Side-chain swaps in a minibinder against a CopG ribbon-helix-helix protein

Target, a ribbon-helix-helix protein CopG domain-containing protein or one domain of it: METALSLPATTKKEIEALIRAGYYSSKSDAVKDAFRILFDTKPALKLASAIELYRTREVSLSKAAEIAGMNIEDFKHMLSDRGIKREIKPDTNINNKVKEILEWRG

Starting binder, 63 residues in three helices: SPPLTEEEIDDVAAAIEAIALAGSGKADQVSAEDFEELLKQSGFSPDDTRELVSMFRALKAAQ

The site is mostly helical. Target V31, A34, F35, L38 and L45 form a hydrophobic stretch, bordered by the polar target residues K12, E16, R20, K27, S28 and K32. Binder helices 1 and 3 cover most of this surface. All structures and binding changes here come from computation, not from experiment. Each variant is built on and compared with the parent, the best design up to that point. Residues belong to the binder unless marked as the target's.

Variant 1 is M55L/A58G in helix 3, where M55 rests on target F35 and A58 on target S49 and L53. Following these swaps, the target is predicted to be bound better, and this becomes the parent. L55 keeps target F35 and adds target I67, while the G58 backbone hydrogen-bonds to target S49. Losing a methyl group may let the helix approach more closely, but either swap could be responsible.

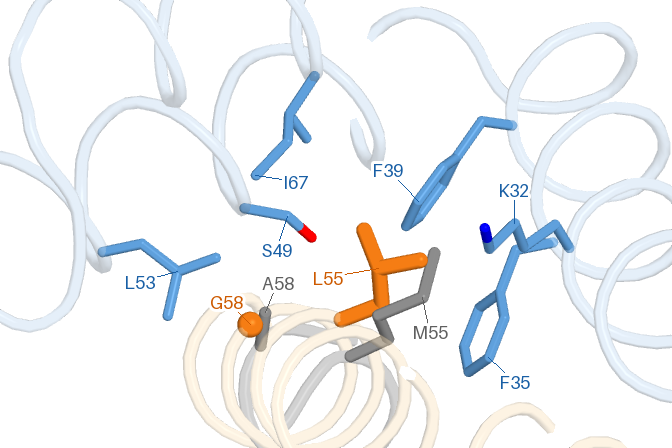
M55L/A58G near target F35, S49 and I67, with old side chains gray, new ones orange and target residues blue. Dashes in these pictures mark polar contacts in a single prediction; the text goes by what most predictions agree on, which may be fewer bonds.

Variant 2 is A13V/A62S. A13 in helix 1 has no lasting contact, and A62 in helix 3 meets target L45, A48 and S49. This binder is expected to bind less avidly than the parent. V13 reaches target E16, but S62 retains only target A48, suggesting that a hydroxyl suits this largely nonpolar spot poorly.

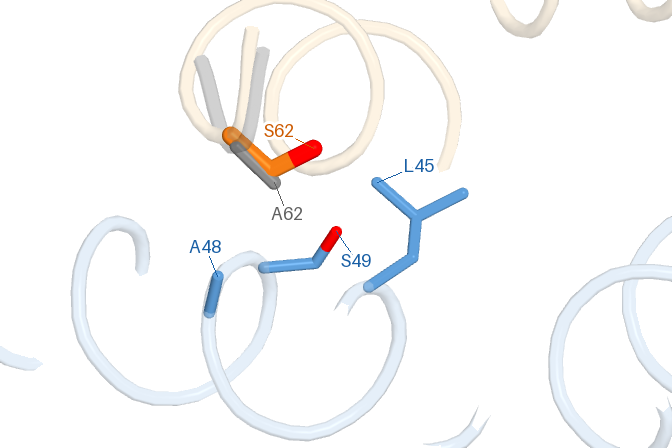
A62S beside target L45, A48 and S49.

Variant 3 is D11W/A13Y/E37F/Q63W. D11 forms a salt bridge with target K27, Q63 grazes target L45, and the other two are unengaged. Versus the parent, modelled binding is far worse. No reliable complex emerges, so crowding by the new aromatic rings is only a guess.

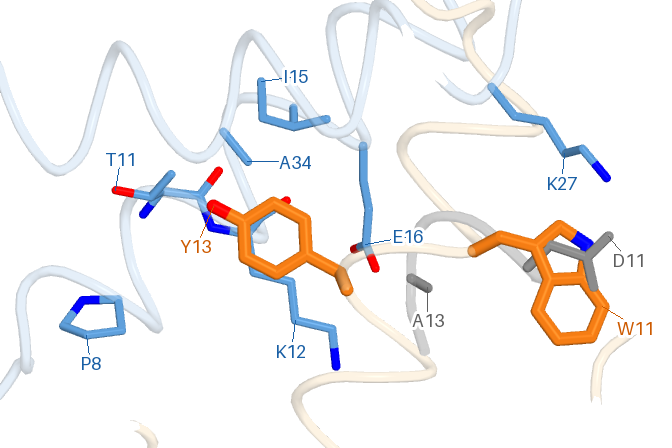
A13Y/D11W overlaid on the parent's pose, near target K12, E16 and K27.

Variant 4 is E37R, at a helix 2 position with no steady partner. The target is predicted to be bound about as well as by the parent, which is kept. R37 also finds no partner, probably explaining why the charge reversal matters little.

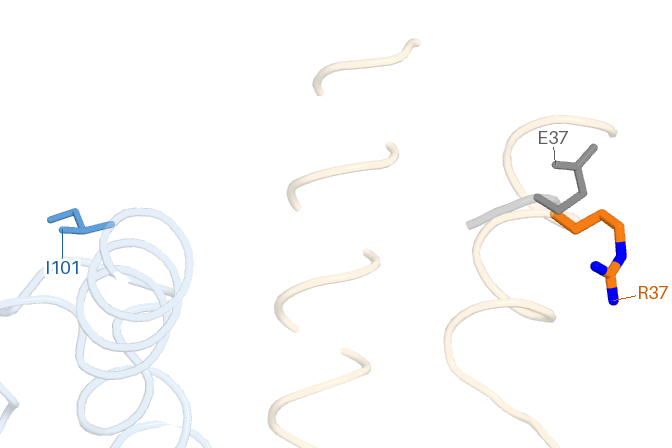
E37R with target I101.

Variant 5 is F44I, in the loop before helix 3, where the ring lies against target K27, S28 and V31. The binder is expected to bind far more avidly and becomes the parent. I44 keeps target K27 and S28 but releases target V31. Elsewhere, L4, I9 and V12 leave target I19, while L4 meets target Y24 and E17 settles against target K12. The smaller, branched side chain may let the whole binder seat more comfortably.

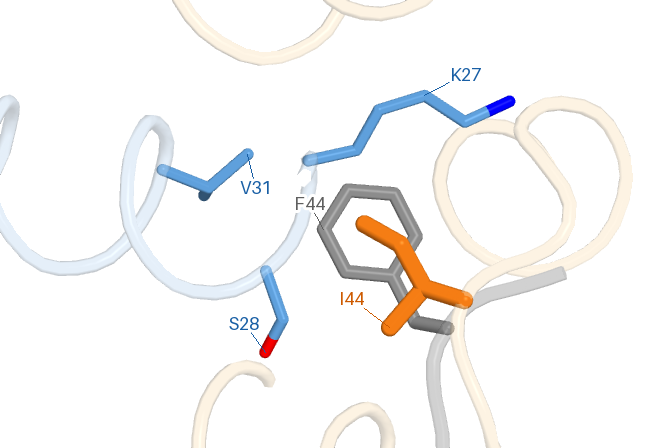
F44I beside target K27, S28 and V31.

Variant 6 is K26R/I44F/S54A/G58R. K26 contacts target P8, I44 contacts target K27 and S28, and S54 and G58 skim the surface around target L53. Versus the parent, computed binding is far worse. The binder shifts, R26 loses target P8, F44 regains target V31 and R58 meets target F39. Restored bulk at 44 and 58 is a plausible cause.

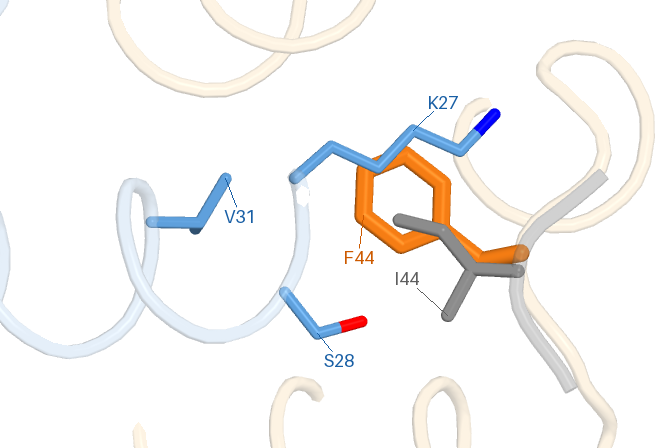
I44F near target K27, S28 and V31, with the parent overlaid on the variant's pose.

Variant 7 is V12Q/R57H. V12 lies against target K27 and V31, and R57 pairs with target E58. The target is predicted to be bound about equally well, so the parent stays. Q12 hydrogen-bonds to the backbone of target K27, perhaps offsetting the salt bridge lost at 57.

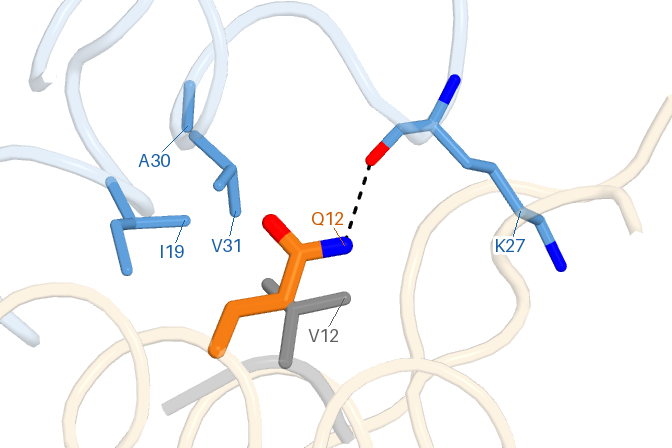
V12Q among target I19, K27, A30 and V31.

Variant 8 is A18L/K26G/I44F/G58A. A18 is unengaged, K26 meets target P8, I44 meets target K27 and S28, and G58 lies close to target S49. This binder is expected to bind far less avidly. L18 and G26 hold nothing, A58 only brushes target E52, and F44 returns to target V31, probably undoing the benefit of isoleucine.

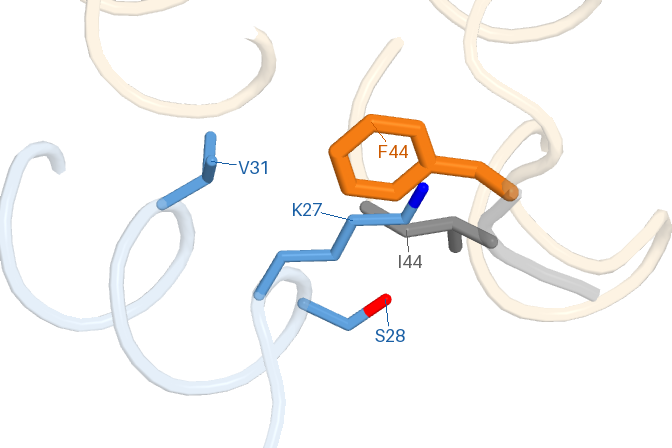
I44F with target K27, S28 and V31.

Variant 9 is I19Y/K26M/D47Y/F56Y. Binder I19 rests on target A34 and F35, F56 on target F35 and K26 on target P8, while D47 is free. Versus the parent, predicted binding is far worse, and the binder cannot be placed reliably. Tyrosines may be too large or polar for the patch around target F35.

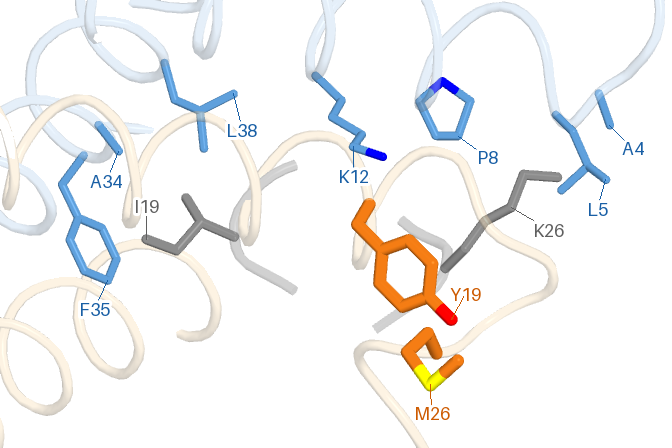
I19Y/K26M overlaid on the parent's pose, near target P8, A34 and F35.

Variant 10 is S1P/L4E/A13Y/D47S. L4 contacts target Y24, S1 and A13 touch the target lightly, and D47 is free. The target is predicted to be bound worse than by the parent. E4 disengages, Y13 lies against target K12 and E16, and V12 loses target V31. The large ring may disturb the seating of helix 1.

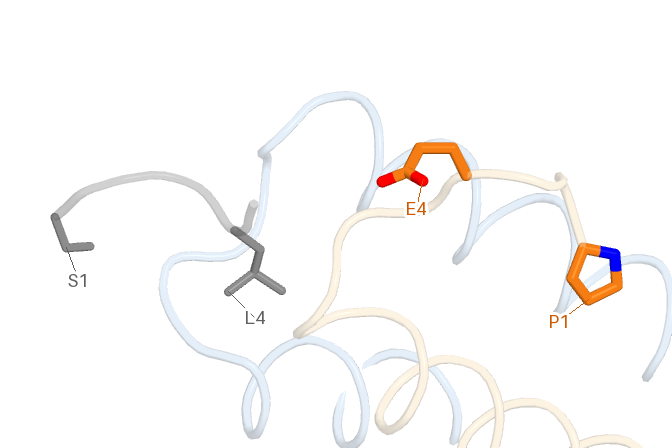
L4E/S1P, with the parent overlaid on the variant's pose.

Variant 11 is L4A/L21F/D47L/D48I. D48, early in helix 3, hydrogen-bonds to target S28 and forms a salt bridge with target K32. L4 meets target Y24, and L21 grazes target P8. The binder is expected to bind far less avidly, with no dependable bound arrangement. Isoleucine can make neither polar interaction of D48, which may contribute.

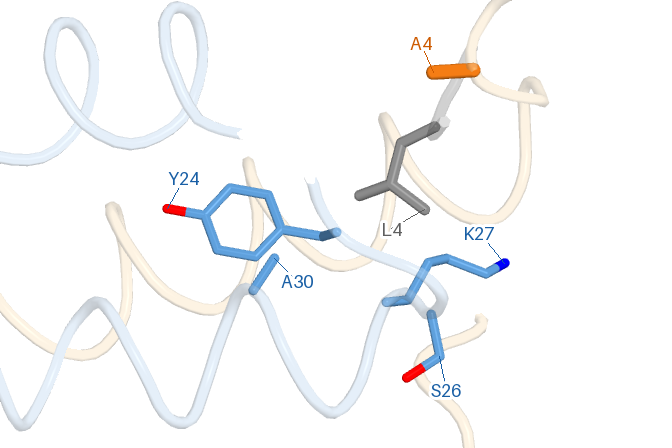
L4A overlaid on the parent's pose, near target Y24 and K27.

Variant 12 is I44F/D47E, changing the loop contact with target K27 and S28 and the unengaged D47. Versus the parent, modelled binding is worse. E47 stays free, while F44 regains target V31 and L4, I9 and V12 return to target I19. This reversal of variant 5 points to the phenylalanine.

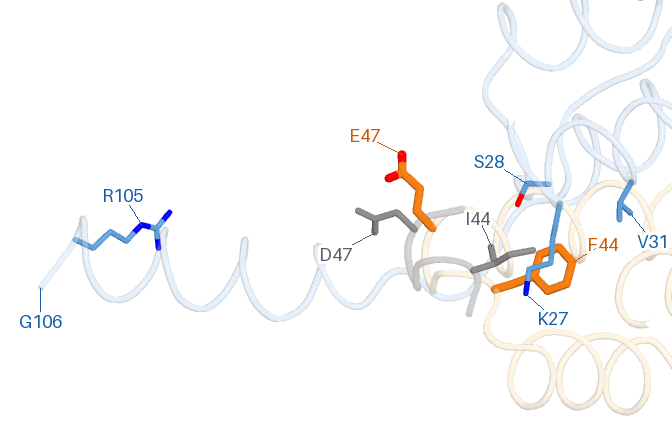
I44F/D47E with target K27, S28, V31 and R105.

Variant 13 is D47A/L59F in helix 3, where D47 is free and L59 nestles against target L38 and L45. The target is predicted to be bound less well. F59 adds target F35, but G23 loses its backbone hydrogen bond to target K42 and I44 leaves target S28. The ring may gain local contact at the expense of fit elsewhere.

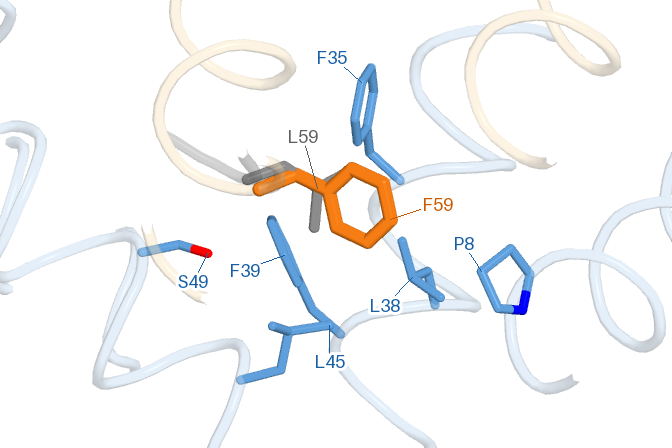
L59F among target F35, L38 and L45.

Variant 14 is D10E/I44A/D48N/F56Y. D10 is unengaged, I44 and D48 both contact target S28, and F56 meets target F35. This binder is expected to bind far less avidly, and its placement is uncertain. Trimming I44, neutralizing D48 and adding a hydroxyl to F56 could each contribute.

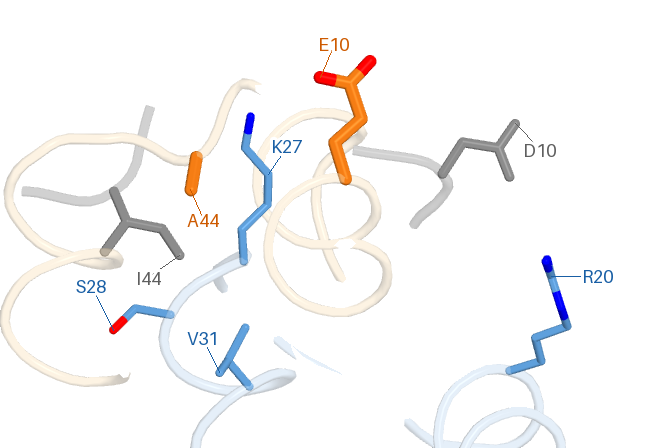
D10E/I44A overlaid on the parent's pose, near target R20, K27 and S28.

Variant 15 is S24E/K26G/S31T/D47E. S24 and K26, where helix 1 gives way to a loop, touch target P8, and the others are free. Versus the parent, computed binding is far worse. No trustworthy complex shows why, although glycine might loosen the loop.

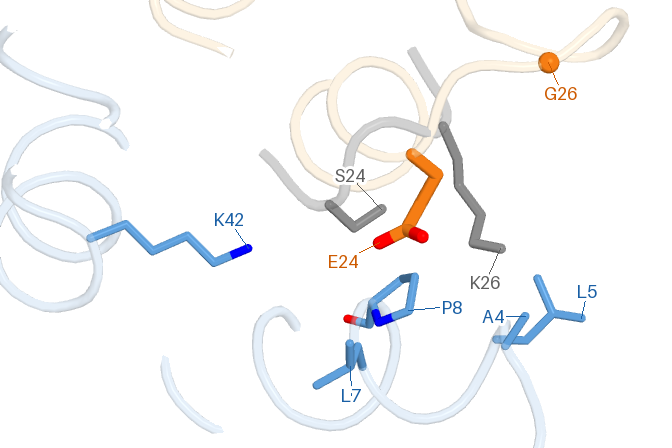
S24E/K26G overlaid on the parent's pose, near target L7, P8 and K42.

Variant 16 is D10R, at a helix 1 position without a stable contact. The target is predicted to be bound about as well, and the parent is retained. R10 is also unengaged, consistent with a tolerant position.

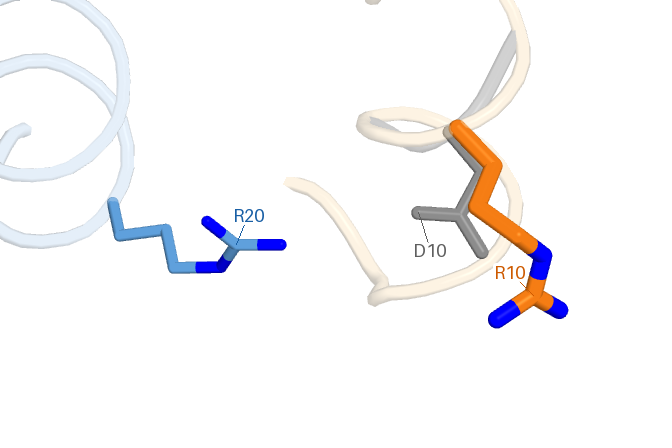
D10R with target R20.

Variant 17 is I19V/S24M/S42Q/D48N. I19 meets target A34 and F35, S24 meets target P8, the S42 backbone hydrogen-bonds to target K27, and D48 holds target S28 and K32. The binder is expected to bind far less avidly. It moves and loses all these contacts, with V19 just reaching target L38. Several anchors probably weaken together.

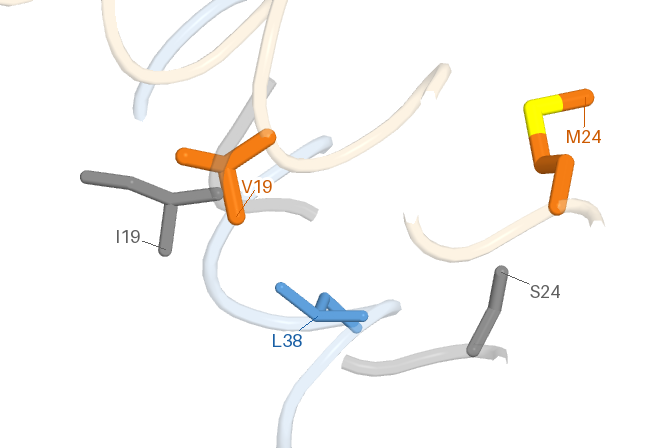
I19V/S24M near target L38, with the parent overlaid on the variant's pose.

Variant 18 is I19Y/D47T/D48K/S54N, altering the contacts of I19 with target F35 and of D48 with target K32, plus two peripheral positions. Versus the parent, predicted binding is far worse, with no well-defined complex. K48 might repel target K32, and Y19 might crowd target F35.

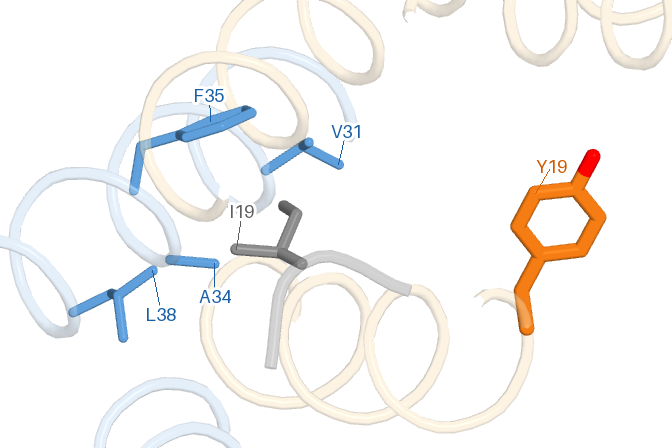
I19Y overlaid on the parent's pose, near target A34, F35 and L38.

Variant 19 is L4S/D10R/D11N/D47P. L4 contacts target Y24, D11 pairs with target K27, and D10 and D47 are free. Following these swaps, the target is predicted to be bound better, and this becomes the parent. S4, N11 and P47 make no lasting contact, and R10 grazes target K12 and E16. E8 takes over the salt bridge with target K27 and I9 gains target E16 and I19, although V12 leaves target V31 and E17 loses its salt bridge with target K12. Helix 1 may reseat favorably, or proline may steady the start of helix 3. No single swap can be credited, and D10R alone is neutral.

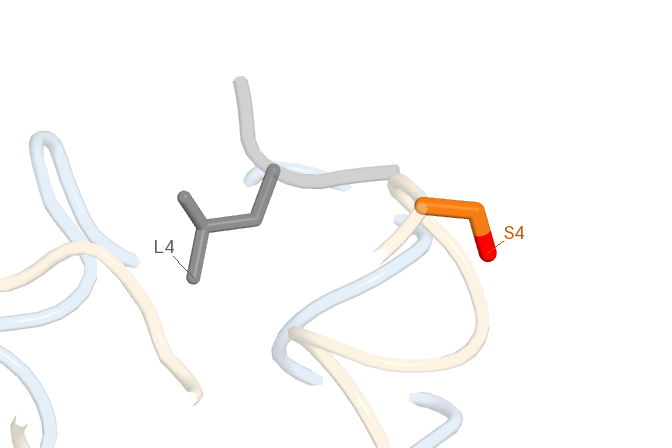
L4S, with the earlier binder overlaid on the variant's pose.

The best design overall is variant 19, which carries L4S/D10R/D11N/F44I/D47P/M55L/A58G and is predicted to bind far better than the starting binder.

Final sequence: SPPSTEEEIRNVAAAIEAIALAGSGKADQVSAEDFEELLKQSGISPPDTRELVSLFRGLKAAQ

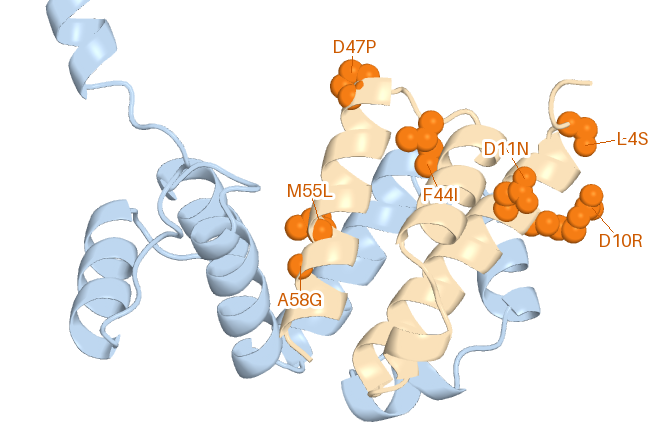
The final complex, with the target pale blue, the binder pale orange and side chains that differ from the start as orange spheres.

For this target, the predictions favor a closely fitted hydrophobic center. Binder I16, I19, F35, L52, L55 and F56 cover target V31, A34 and F35, and L59 covers target L38 and L45. Small residues, G58 and A62, suit the surface near target S49. At the polar rim, the modelled complex places acidic D48 against target S28 and K32, E8 against target K27 and E6 against target R20, with basic R57 against target E58. The clearest single preference is isoleucine over phenylalanine at 44, while positions 10 and 37 tolerate charge reversal.

The predictions disfavor extra bulk at 13, 58 and 59, tyrosine at 19 or 56, serine at 62, loss of the D48 carboxylate, and changes to S24 or K26 beside target P8. These cautions rest on combined swaps and are less certain, but every variant that introduces an aromatic residue is predicted to bind worse than its parent.